The surface this binder covers is a patch of hydrophobic side chains, spread over a few strands and the loop beside them, with charged residues around its rim. It belongs to a RelE/ParE family toxin from a type II toxin-antitoxin system of Polaribacter. The binder is a 78-residue miniprotein that lays two helices across the patch. Every structure here, and every gain, loss or tie in binding, is a computed estimate rather than a measurement.

The target sequence: MVTSISIVWSDKAKADLRYIHDRILDRTKSRNNAKNVKLDILHASKNIEFVEQYQVDEFLGKPFRRIIVRHFKLIYFVESKSSIIILEVFDSYRNPIEIRR

The starting binder: MSDSFEKEKRAFLEVYDEFEELMDKAEEKGNKKLYKILRRLFIIFAEIFLKFMEKGESDEDALKAMKKILKELMEALQ

Predicted complex (target, then binder):
Amino acid sequence: MVTSISIVWSDKAKADLRYIHDRILDRTKSRNNAKNVKLDILHASKNIEFVEQYQVDEFLGKPFRRIIVRHFKLIYFVESKSSIIILEVFDSYRNPIEIRR
Amino acid sequence: MSDSFEKEKRAFLEVYDEFEELMDKAEEKGNKKLYKILRRLFIIFAEIFLKFMEKGESDEDALKAMKKILKELMEALQ
Repeated sequence: MVTSISIVWSDKAKADLRYIHDRILDRTKSRNNAKNVKLDILHASKNIEFVEQYQVDEFLGKPFRRIIVRHFKLIYFVESKSSIIILEVFDSYRNPIEIRR
Repeated sequence: MSDSFEKEKRAFLEVYDEFEELMDKAEEKGNKKLYKILRRLFIIFAEIFLKFMEKGESDEDALKAMKKILKELMEALQ
């Protein structure tokens, strides 16, 4: 078994995850649904086996990479061979960067 | 892509390379305090860049201040 990769979440990314959880809870009135979405996002980040496993984000470019979980996107960068930092989490349907252009 | 986006990406990559080098040096010397400080500074820097790329909100004063702090830390490590 290879050494696990350290996952560091920025304060913004933590707040993003909380916002997503709270919004799903408000919309669906289901604590289980909100919890499961949050857990899916957390689980996806912990399943990474190599720091460069996921694609470079096409819009942001290097060094930003993205993990897609359901319709959410996690933006991270590689801190070291054994560490990544997650900078933000957002709903890919509700954050259309292309609309500004 | 607009010239301002490409210019900002290039500037970001230059600073990112310096952070990576400094963090490698701090780790090599076993200076865990400095490593943690550099990581927090880089996260702030990256968030400024993301805000510009996603919302067009540039903060030139904050970026300039960050570059100055980075240069001072580079000198202190020598």

At the outset, the binder's second helix runs over the target's L60, F64, F77, I85 and L87, while its first helix reaches P63 and the neighboring backbone. The target's E79 sits at one end of the patch and E88 at the other. Each mutant is compared with the parent, meaning the best design so far.

With L50->D in place, predicted binding falls steeply. The binder's L50, on the second helix, rests against the target's L60, F64, L87 and E88, whereas the aspartate mutant cannot be placed reliably on the target. A negative charge probably pays heavily for giving up water among those greasy side chains, especially next to a glutamate.

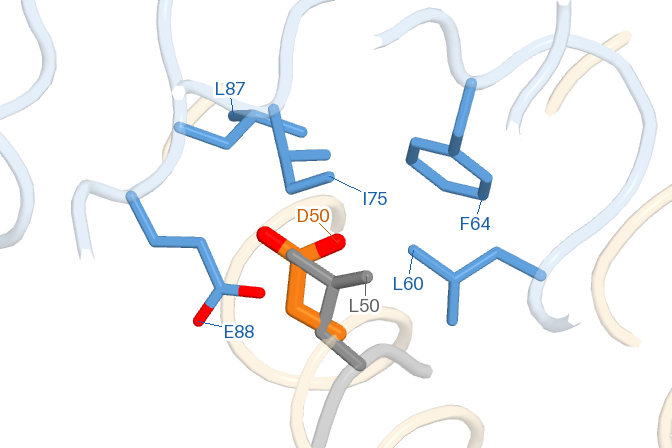
L50->D laid onto the parent's pose near the target's L60, F64, L87 and E88, with the old side chain gray, the new one orange and target residues blue. Only one of the repeated predictions is pictured each time, with dashes for its possible hydrogen bonds; the discussion ignores those that don't recur across predictions.

After Y16->F/A46->F, the binder is predicted to bind tighter. On the first helix, position 16 gives up its hydrogen bond to the backbone of the target's V78 and trades F77 for F64, keeping P63. On the second, the new ring at 46 adds the target's L60 to the F64 and L87 that alanine already touched. The binder shifts, bringing its F42 against F64 and L87 as well. Fuller hydrophobic packing is a plausible cause, though the credit can't be divided between the changes. This mutant becomes the parent.

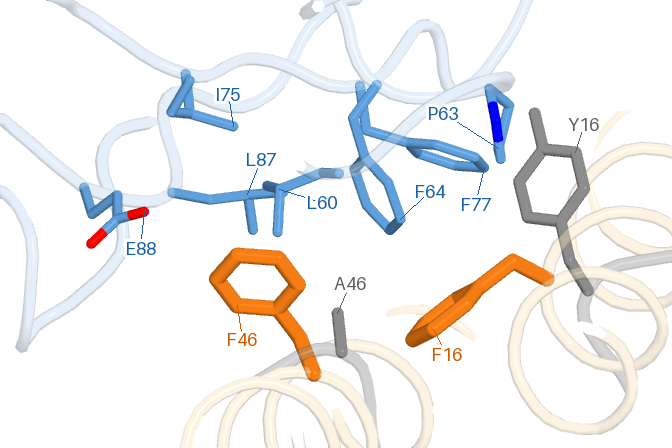
Y16->F/A46->F with the target's L60, P63, F64, F77 and L87.

Swapped into the parent, the Y35->W/F42->R changes are predicted to impair binding severely. Both are on the second helix. Tryptophan still leans on the target's E79 but lacks the tyrosine's hydrogen bond. Arginine gains a salt bridge to E79 and stays near F77, yet abandons F64 and L87. Losing a ring from the hydrophobic center looks costly, although either change could contribute.

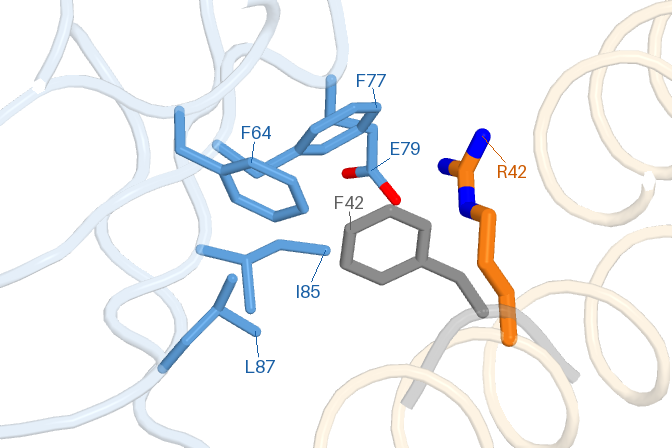
F42->R with the target's F64, F77, E79 and L87.

Seemingly, the E20->W/M23->L mutant's predicted affinity is lower than the parent's. The binder's E20 and M23, both on the first helix, lie against the target's F77 and E79 respectively. Their replacements only graze that strand, so the added hydrophobic character appears to find little to grip.

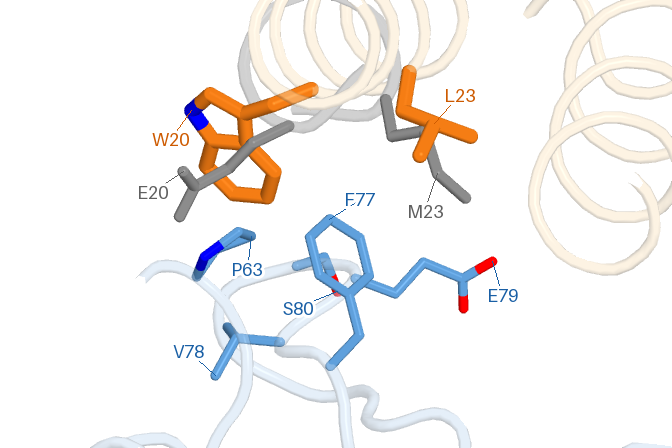
E20->W/M23->L beside the target's F77, V78 and E79.

Versus the parent, F16->E is predicted to bind far worse. The phenylalanine covers the target's P63 and F64, while glutamate keeps only P63. The binder shifts, and its K9 loses a hydrogen bond to the backbone of the target's F59. A charged side chain is presumably a poor partner for this nonpolar stretch of loop.

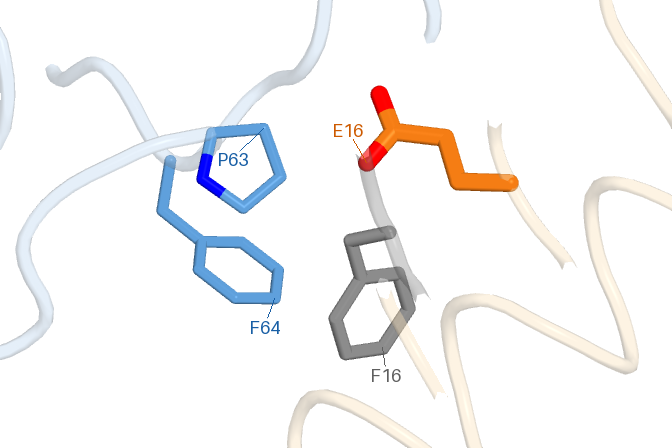
F16->E against the target's P63 and F64.

With F16->M/K55->A in place, computed binding drops sharply, and no trustworthy complex emerges. The binder's K55 only brushes the target's R100 in the parent, so suspicion falls on the loss of the ring over P63 and F64. Flexible methionine may not replace a flat aromatic face, but the pair leaves that unproven.

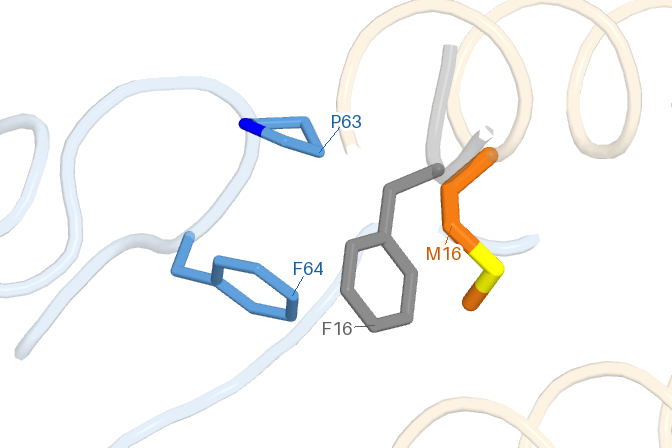
F16->M laid onto the parent's pose, next to the target's P63 and F64.

After K9->T/L50->M, the binder is expected to bind much more loosely. In the parent, K9 hydrogen-bonds to the backbone of the target's F59, and L50 now sits against the target's K12 and E88. Threonine may be too short to reach, and methionine may fit differently from branched leucine. The mutant's placement is too uncertain to tell which matters.

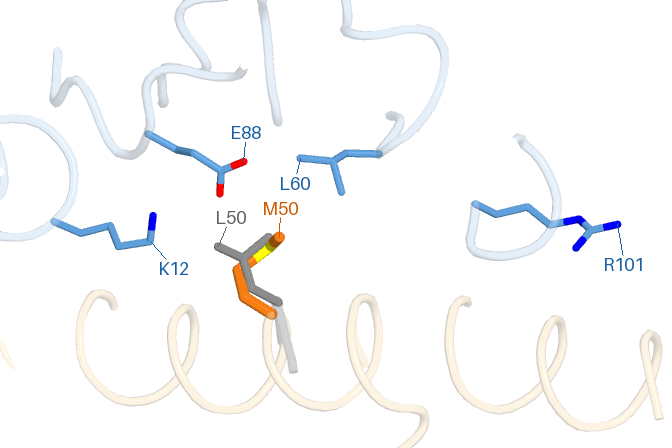
L50->M among the target's K12, L60, E88 and R101.

Swapped into the parent alone, the E20->W change is expected to impair binding. Tryptophan touches the target's F77, just as glutamate does, so the contacts don't explain the loss. It does show that this change can lower the prediction without help from M23->L.

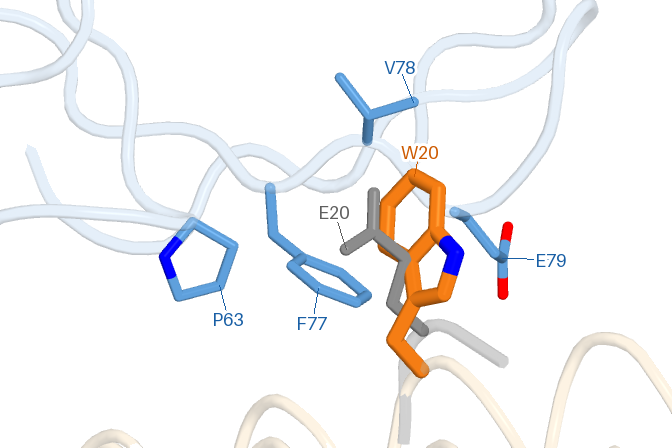
E20->W near the target's P63, F77, V78 and E79.

The E27->R mutant's modelled affinity is higher than the parent's. Here the first helix meets the edge of the site. Glutamate hydrogen-bonds to the target's S80 and S82, whereas arginine bonds to the backbone of E79. Replacing a negative charge with a positive one near that acidic residue may help too, even though the binder's M23 and R39 each give up some packing. R27 is carried forward.

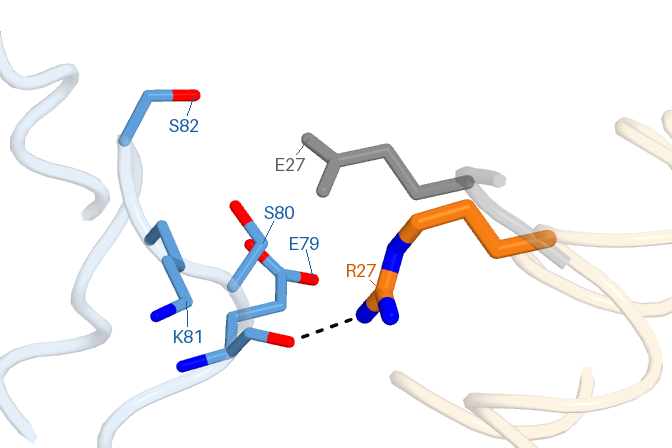
E27->R beside the target's E79, S80, K81 and S82.

Versus the new parent, R39->A is predicted to bind far worse. From the second helix, the binder's R39 forms a salt bridge with the target's E79 and lies along I85. Alanine does neither, and the binder's F42 also loses touch with L87. Arginine seems to serve twice here, with a charged tip for the glutamate and a long stem for the hydrophobic strand.

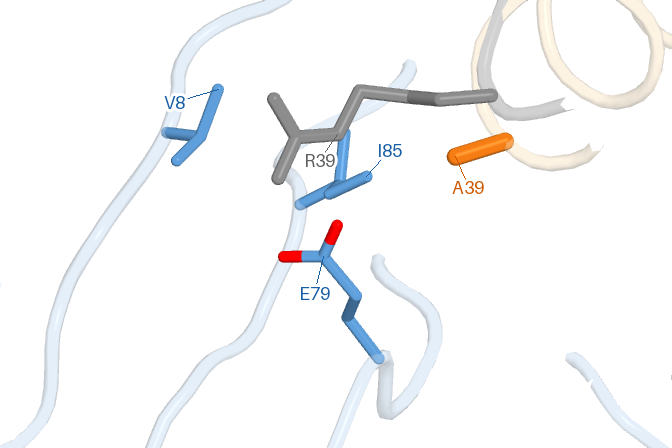
R39->A with the target's V8, E79 and I85.

With Y35->H in place, modelled binding stays about level. Histidine remains against the target's E79 without the tyrosine's hydrogen bond, while the binder's M23 and I43 pick up contacts with E79 and I85. Either the bond is worth little or those gains offset it. The parent keeps Y35.

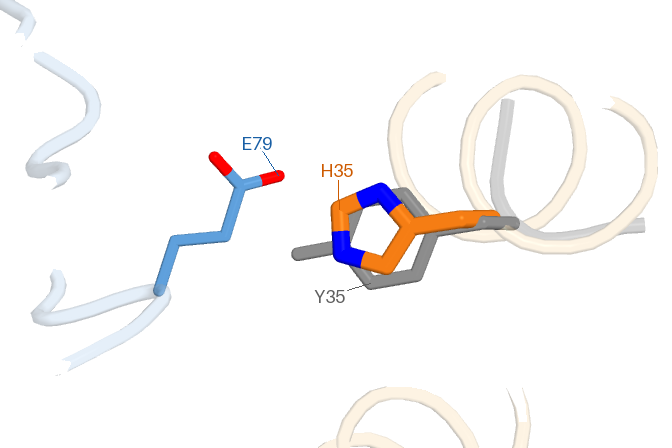
Y35->H next to the target's E79.

After L13->Y, the binder is predicted to bind tighter. Leucine, on the first helix, hardly reaches the target's loop around L60, K62 and F64. The longer tyrosine hydrogen-bonds to the backbone of L60. The binder's K9 lets go of F59, but its E54 gains a salt bridge to the target's R94 and a backbone hydrogen bond with R100. The benefit may therefore come from both the new anchor and a better seating of the second helix. Y13 joins the parent.

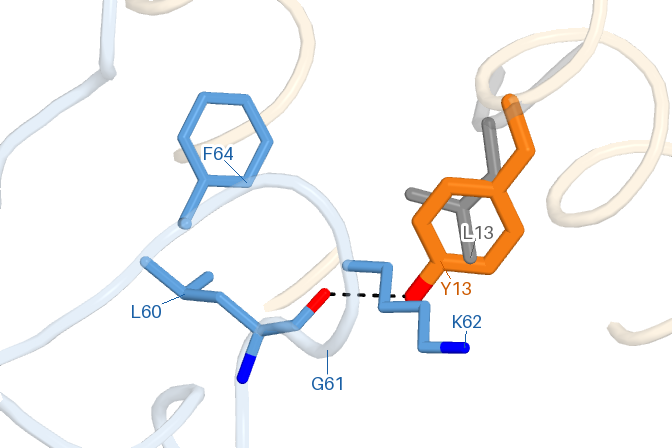
L13->Y at the target's L60, G61, K62 and F64.

Swapped into the parent, the Y35->I change leaves predicted binding essentially unaltered. Isoleucine makes no hydrogen bond to the target's E79 and scarcely meets it. Together with the histidine result, this suggests that position 35 contributes little despite its tidy contact. Tyrosine stays.

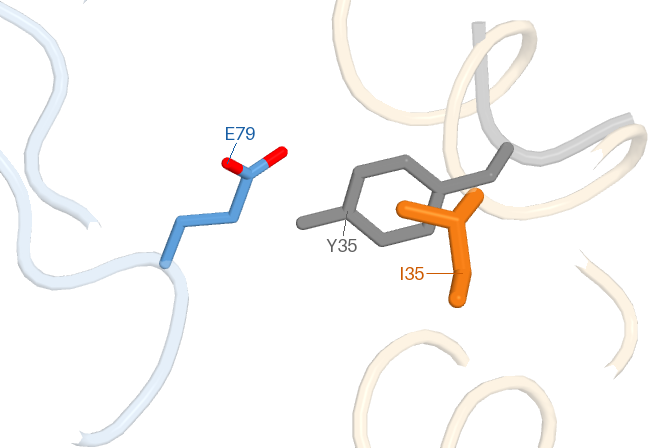
Y35->I next to the target's E79.

The R39->Y/E54->Q mutant's computed affinity is far lower than the parent's. Tyrosine keeps the arginine's contacts with the target's V8 and I85 but not the salt bridge to E79, which the binder's R27 takes up instead. Glutamine removes a negative charge near the target's E88, but also loses the salt bridges to R94 and R101 and the backbone bond to R100. The original charge pairings appear valuable, though their separate shares are unknown.

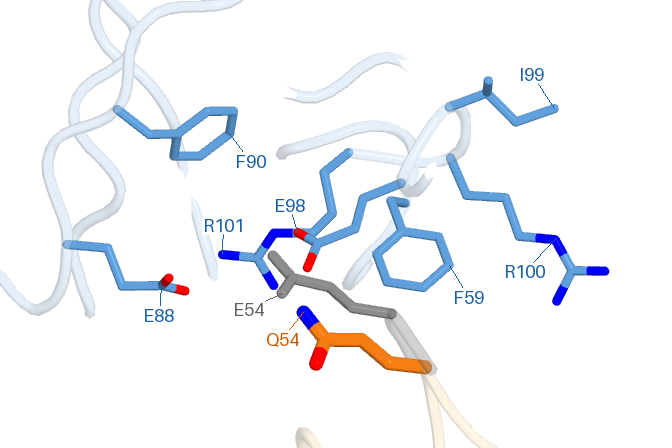
E54->Q among the target's E88, I99, R100 and R101.

Versus the parent, R27->K is expected to bind about equally well. Lysine loses the hydrogen bond to the backbone of the target's E79 and most of the contact with S80. That hints that the earlier gain at 27 owes more to charge, whether adding a positive or removing a negative, than to that particular bond. The parent retains arginine.

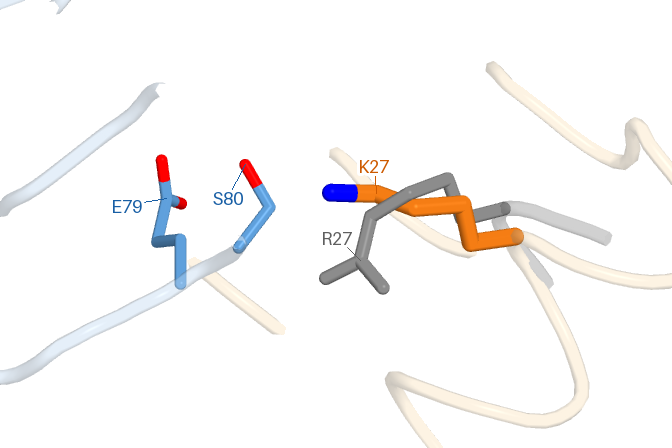
R27->K near the target's E79 and S80.

With F46->L in place, predicted binding falls a long way. The binder's F46 spans the target's L60, F64, I75, L87 and E88. Leucine keeps F64 and L87 and picks up F77, but no longer reaches the rest, and the binder's Y13 loses its bond to L60. Being hydrophobic is apparently not enough, and this spot seems to need the breadth of the ring.

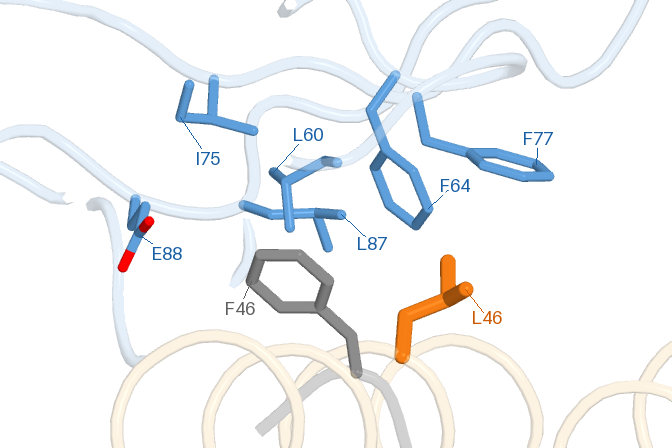
F46->L among the target's L60, F64, I75, F77, L87 and E88.

After I43->D, the binder is expected to bind more loosely. Isoleucine, on the second helix, rests on the target's S10, while aspartate makes only glancing contact with S10, D11 and L87. The binder's R39 also loses its salt bridge to E79. The new acid may be unwelcome near the target's D11, or may draw R39 away from its partner.

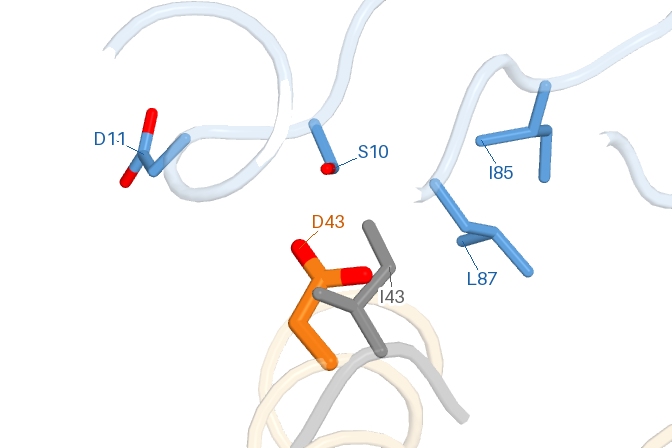
I43->D near the target's S10, D11, I85 and L87.

The best design overall carries L13->Y/Y16->F/E27->R/A46->F. It is predicted to bind far better than the starting binder, and its interface is modelled with confidence.

Its sequence: MSDSFEKEKRAFYEVFDEFEELMDKAREKGNKKLYKILRRLFIIFFEIFLKFMEKGESDEDALKAMKKILKELMEALQ

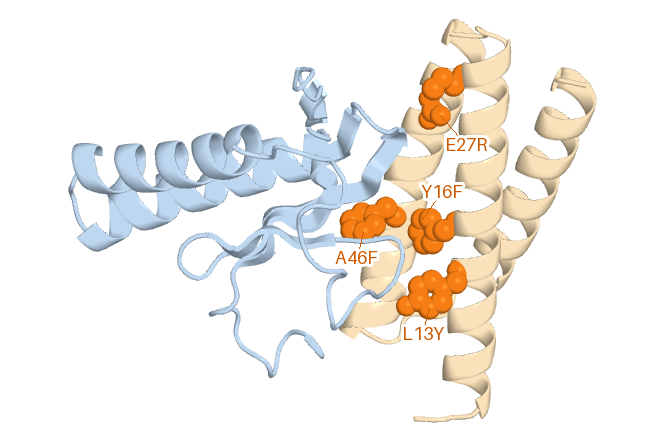
The final complex, with the target pale blue, the binder pale orange and the side chains that differ from the start as orange spheres.

What the predictions favor on this target is an aromatic center with well-matched polar residues around it. The binder's F16, F42 and F46 gather around the target's F64, with F42 and F46 also covering L87, and L50 continues the hydrophobic face toward L60. The case for a large ring is clearest at 46. At 13, a tyrosine that reaches the loop backbone does better than leucine.

On the rim, the predictions favor arginine at binder position 39 to pair with the target's E79, and arginine or lysine nearby at 27. Glutamate at 54, facing the target's R94 and R101, looks worth keeping, although it was never changed alone. Position 35 is forgiving, accepting histidine or isoleucine in place of tyrosine. The things to avoid are acids at 16, 43 and 50, leucine in place of the ring at 46, alanine at 39, tryptophan at 20 and, less certainly, a charge at 42.